# Tuning a minibinder against a SprT-like protein

A tyrosine projects from a helix near the start of our target, a SprT-like domain-containing protein from the Rhizobium/Agrobacterium group. Around its ring gather side chains from a three-helix minibinder of 63 residues. The structures and binding effects described here may be plausible, but all are computed rather than measured.

Target sequence: MADEAARRVYHWEEAFVEPRQSAADRLLTTDQCRDYVFRACAATGTRLPTIKFTKASHSPCKADLVSWQVILAEWGHSALTVLHETAHLATYESVRRGENGHGPSFVRMAIEFYSGFLGINRDFLLQSAERCGVFVGPPVSRISIPSNLSPFSDLEF

Starting binder: MSIERIRFLLREIADKLSFDEFRVLRAALKYVRFKGITDDEEVERHYQIFRESFEKEDGSGIF

Folding the sequences together gives this model.
């Protein structure tokens, strides 16, 4: 099934989000991937998933809402990909109620993750999403994402 | 197919790509950047591997 919402989200991410991801965030170790999932789940009160690092290097990255997993092929070891998949888990309730998996709730959560963890300006994310025809849902209640790394960020987790 | 062609398709003519076409091109681009692959024939080879792999994937999960 062609999913117009997903195509628009992917276009928005490739055109406007990906270029603003730091070089360090484009290439993560498996421990760094785990850390991003943990922090995003903690920030949103999302139950921690298992993370499957697939051996097949050309397989999809995805979130499995039934088995509660984040599934990462090697090409998806980046902060943007990890946060994208985690946002699917964080918006599970909206999808369970029938919202498209790349619907407005997902997009709002993705914007909060990209601004909070990647440091990309929130207004830019909102405006670029609108420019791509991506509908953004209402603000979520409080999300506890650190605005900057602490002096001891490498030691906090 | 070249990296520049893939980037052009994803950024400039995205509205003409299906979701399935977009997913494959996007994954291929990320992979070749991740591996440092720049040769057009190798990029095309990996694109085709991604295409075949994604066609065989079951419908479980959200991408």

That tyrosine is target Y10. The binder's second helix runs from it to target W75, while the first helix lies against target R7, H11 and E14. The third meets the target loop carrying H58, S59 and P60, and the tail continues past target K62.

Each mutant is built on the best design so far, called the reference, and compared with it.

## Y31→F

Binder Y31, in the second helix, rests against target H58 and W75. With phenylalanine here, predicted binding is judged about equal to the reference's. The new ring touches the same partners, suggesting that the hydroxyl adds little. Y31 stays.

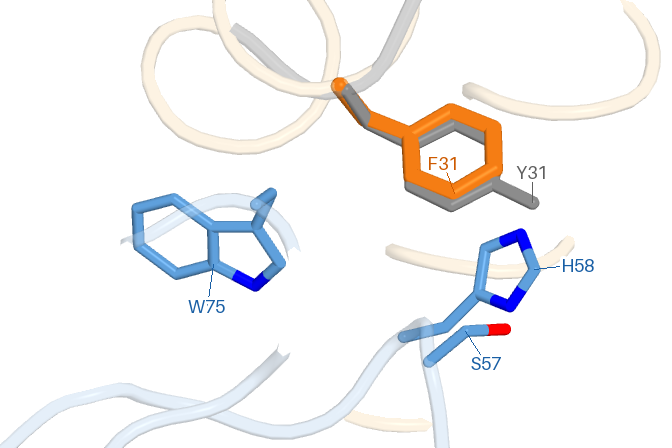
Y31→F, with the old side chain in gray, the new one in orange, and target S57, H58 and W75 in blue. Here and below, any dashes link polar atoms that lie close in one sampled model; only those that persist from model to model count as bonds in the text.

## F50→D

Binder F50 meets the same H58 and W75 from the third helix. The aspartate mutant's computed affinity comes out far behind the reference's. D50 only grazes target S57, H58 and S59, and a short, charged group is probably a poor substitute for a ring among aromatic neighbors.

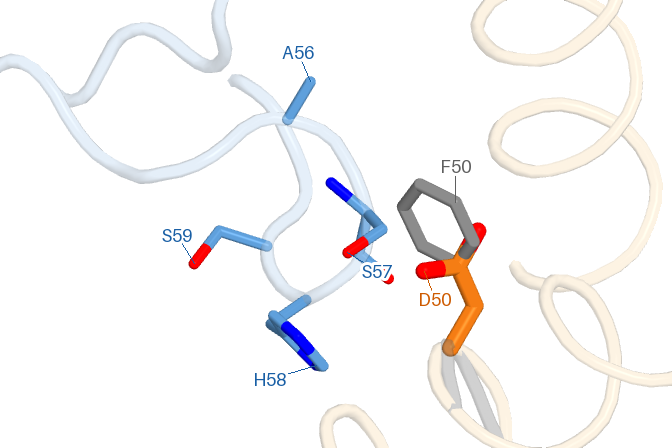
F50→D beside target A56, S57, H58 and S59, with the old binder overlaid on the new pose.

## A14→G

In the first helix, binder A14 touches target H11 and makes a backbone hydrogen bond to target R7. The glycine mutant is predicted to associate about as readily as the reference. It loses the H11 contact but keeps the hydrogen bond, so the methyl group seems dispensable. The reference is unchanged.

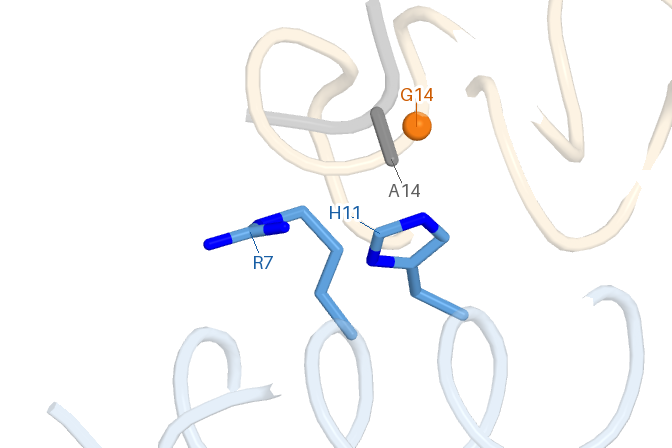
A14→G with target R7 and H11.

## F22→M

Binder F22, in the second helix, lies against target Y10 and H11. Methionine is predicted to improve binding. M22 keeps both partners and also reaches target R7, perhaps because a flexible, nonpolar chain follows this helix surface better than a rigid ring. This mutant becomes the reference.

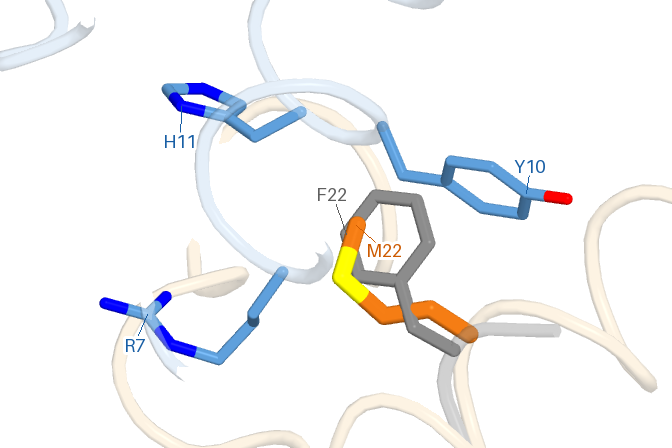
F22→M with target R7, Y10 and H11.

## F54→H

Binder F54, in the third helix, covers target S59 and P60. With histidine, modelled affinity worsens. H54 finds no lasting hold on the target, and binder S53 stops nestling against target H58. The smaller, more polar ring likely makes a poorer cover for proline.

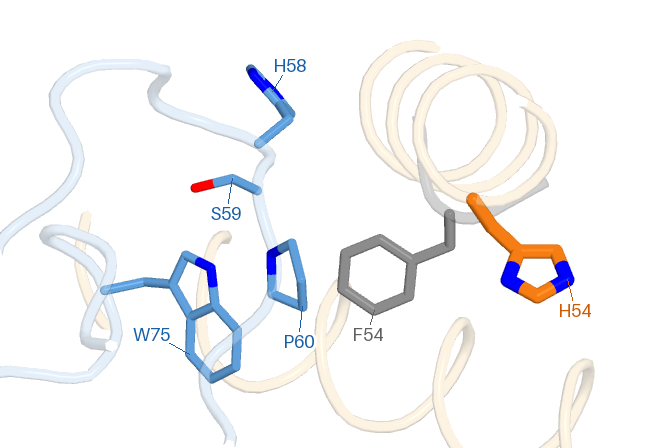
F54→H with target H58, S59, P60 and W75.

## F54→Y

Tyrosine adds a hydroxyl to the binder ring lying over target S59 and P60. Under this mutation, the interface is expected to become weaker. Y54 keeps P60 but loses S59, and contacts along the binder's first helix shift. The polar tip may be hard to accommodate, and F54 stays.

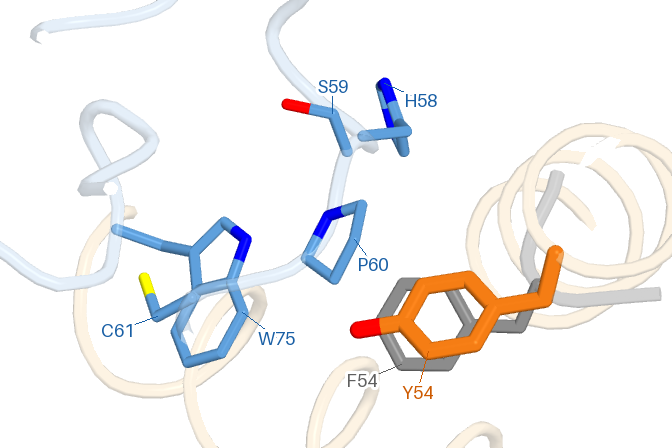
F54→Y with target H58, S59, P60, C61 and W75.

## A14→Q

Glutamine lengthens binder A14, which touches target H11 and hydrogen-bonds to target R7. Compared with the reference, predicted binding is judged worse. Q14 merely brushes target R7, whose hydrogen bonds now go to the backbone of binder L10 and R11. Since glycine is tolerated, the likely problem is bulk displacing the first helix.

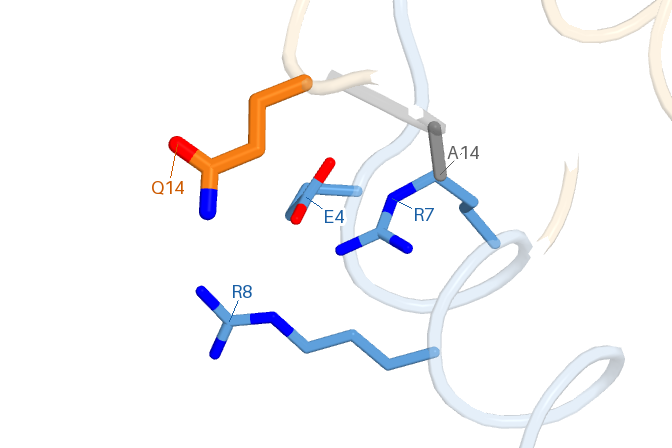
A14→Q beside target E4, R7 and R8, with the old binder overlaid on the new pose.

## R23→M

Binder R23, in the second helix, leans on target Y10. The methionine mutant's predicted affinity falls far behind the reference's. M23 hardly reaches Y10, and binder M22 loses target H11. Arginine's flat, positive end may suit the aromatic ring in a way that methionine cannot match.

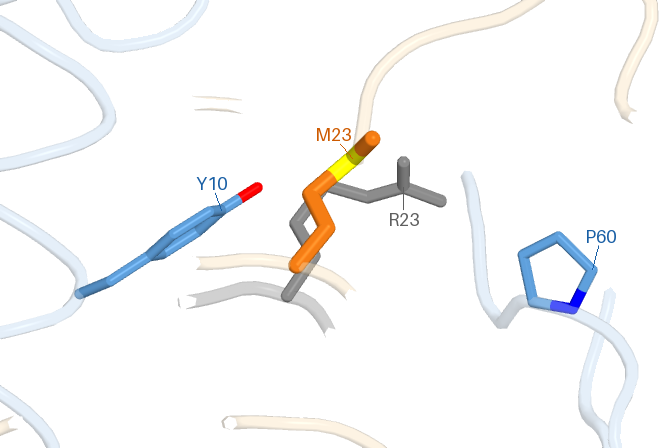
R23→M with target Y10 and P60.

## M22→N

Binder M22 spans target R7, Y10 and H11. With asparagine in its place, the binder is expected to associate less readily than the reference. N22 retains R7 and Y10 but misses H11, which both methionine and phenylalanine can reach. It is probably too short and polar, and M22 stays.

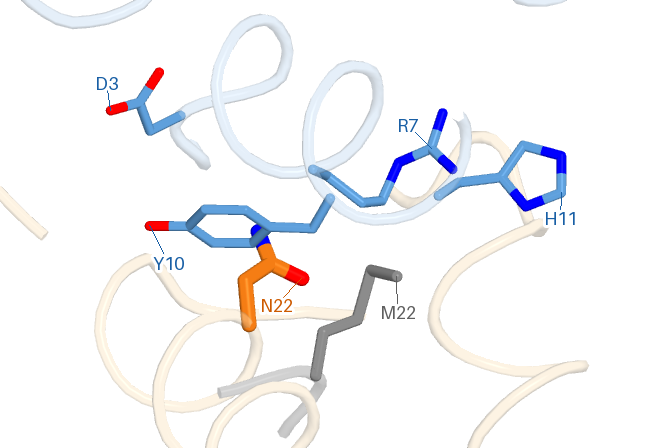
M22→N with target D3, R7, Y10 and H11.

## D58→S

In the current reference, D58 on the binder's tail makes only glancing contact with target K62. Serine is predicted to make little difference to binding. S58 is just as loosely engaged, while binder S60 moves a hydrogen bond from target K62 to D64. The tail appears adaptable here, and the reference keeps D58.

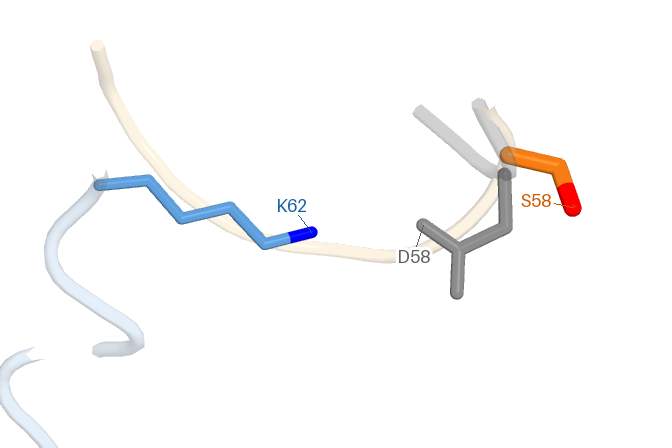
D58→S with target K62.

## E57→D

Next door, binder E57 sits against target P60. With aspartate, computed affinity improves. D57 keeps that contact and adds a salt bridge to target K62, so the shorter chain seems to put the same charge in a more useful place. It joins M22 in the new reference.

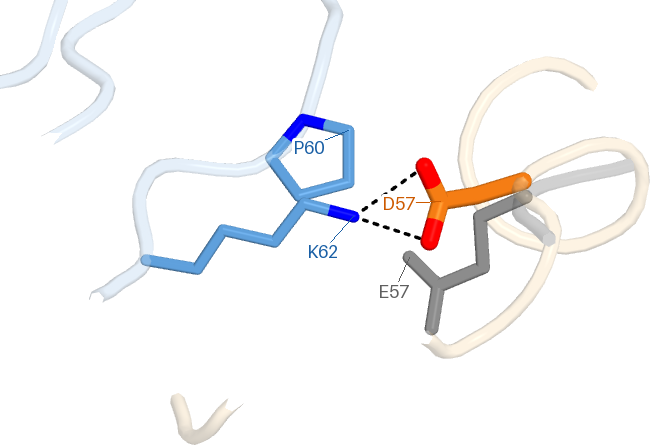
E57→D with target P60 and K62.

## F54→L

Leucine replaces the ring of binder F54, over target S59 and P60, with a branched nonpolar chain. Under this mutation, the modelled interface becomes much weaker. L54 holds only P60, and binder A14 and M22 both lose target H11. Hydrophobicity alone is apparently insufficient without the broad, flat shape.

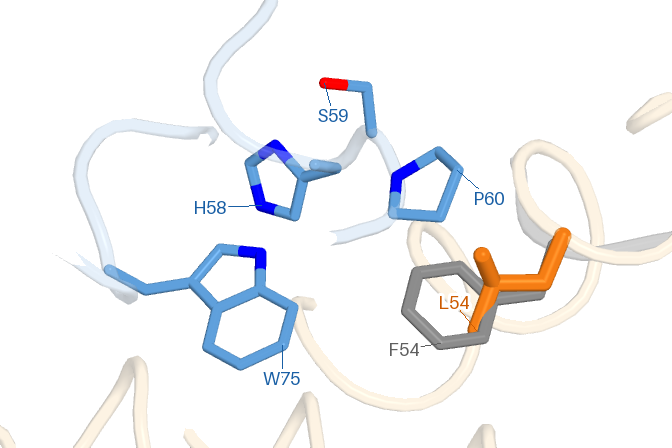
F54→L with target H58, S59, P60 and W75.

## F54→Y alongside D57

Tyrosine is tried again at binder F54, which still covers target S59 and P60 now that the reference carries D57. Its predicted binding is judged far worse. As before, Y54 touches P60 but not S59, again suggesting an awkward hydroxyl. The contacts do not explain why the penalty is larger this time.

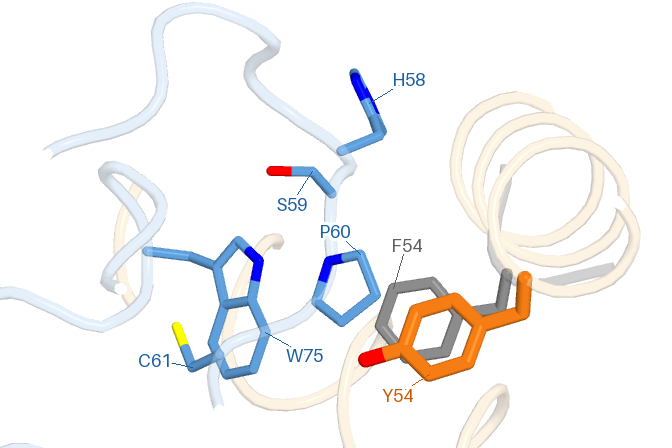
F54→Y with target H58, S59, P60, C61 and W75.

## F50→H

Histidine puts a different ring at binder F50, against target H58 and W75. Set against the reference, its computed affinity comes out far behind. H50 keeps H58 but, like aspartate, loses W75. Bridging the two probably takes a larger, less polar side chain.

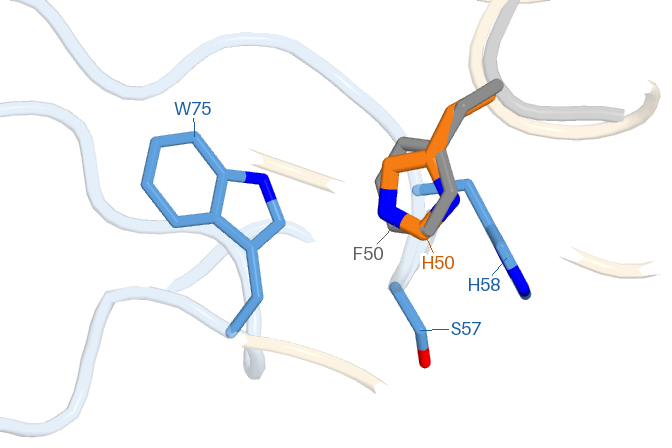
F50→H with target S57, H58 and W75.

## L17→F

Binder L17, in the loop between the first two helices, only skims target R7 in the reference. The phenylalanine mutant is predicted to associate far less readily. F17 has no consistent target partner, binder L10 loses target E14, and binder A14 and M22 lose target H11. The bulkier ring may disturb how the binder's own helices sit.

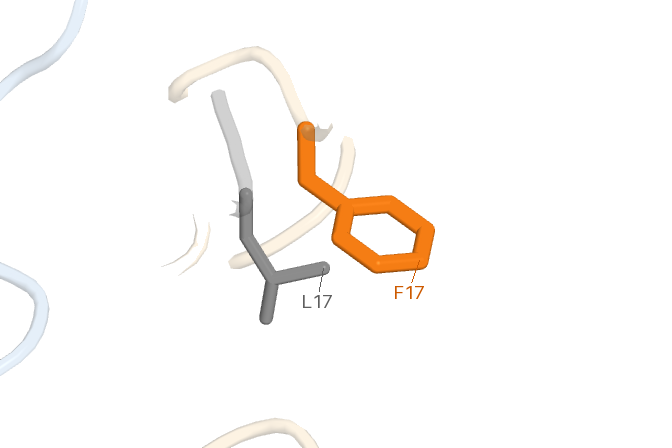
L17→F with the old binder overlaid on the new pose and no target residue near enough to draw.

## R26→K

Binder R26, in the second helix, touches target Y10 and E14, hydrogen-bonds to Y10 and forms a salt bridge with target E13. Lysine is predicted to improve binding.

K26 keeps its place against Y10 and the salt bridge, but gives up the hydrogen bond and E14. Farther along, binder R33 trades target E18 for D25 and escapes the like charge of the target's own R26. Binder F34 leaves target E74 and gains target R26 and S78. Since the mutated residue itself loses contacts, the benefit may come from these more distant adjustments. K26 is carried forward.

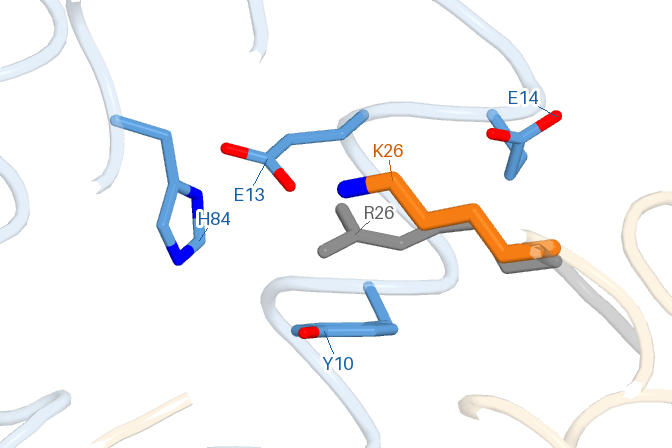
R26→K with target Y10, E13, E14 and H84.

## F22→M, E57→D and R26→K together

The best design overall carries these three mutations and is predicted to bind far better than the starting binder, with a confidently modelled interface.

Final binder: MSIERIRFLLREIADKLSFDEMRVLKAALKYVRFKGITDDEEVERHYQIFRESFEKDDGSGIF

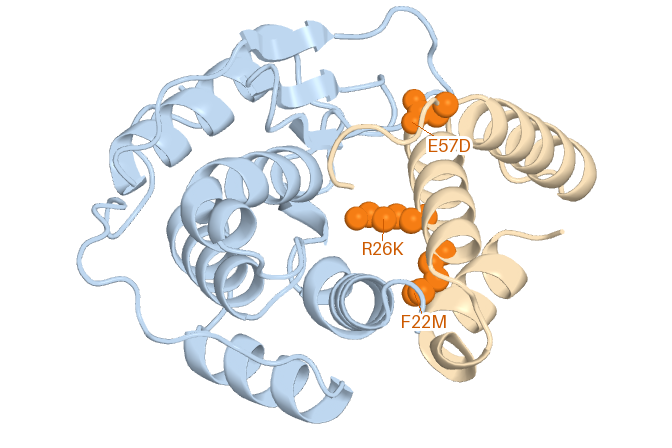
The final complex, with the target in pale blue, the binder in pale orange, and the side chains from F22→M, E57→D and R26→K as orange spheres.

## What this target wants from a binder

Around target Y10, the predictions favor a flexible, nonpolar methionine at binder position 22, arginine at 23, and lysine at 26 to pair with target E13. Asparagine at 22 and especially methionine at 23 are disfavored.

On the third helix, they favor phenylalanine at both 50, against target H58 and W75, and 54, over target S59 and P60. Every replacement tried at either position lowers predicted binding, even close relatives such as tyrosine at 54. In the tail, a short acid at 57 suits target K62.

The predictions are relaxed about the hydroxyl of binder Y31 and the charge of D58, but they argue against extra bulk at 14 and 17. They favor keeping 14 small and leaving leucine at 17, even though that leucine makes little contact with the target.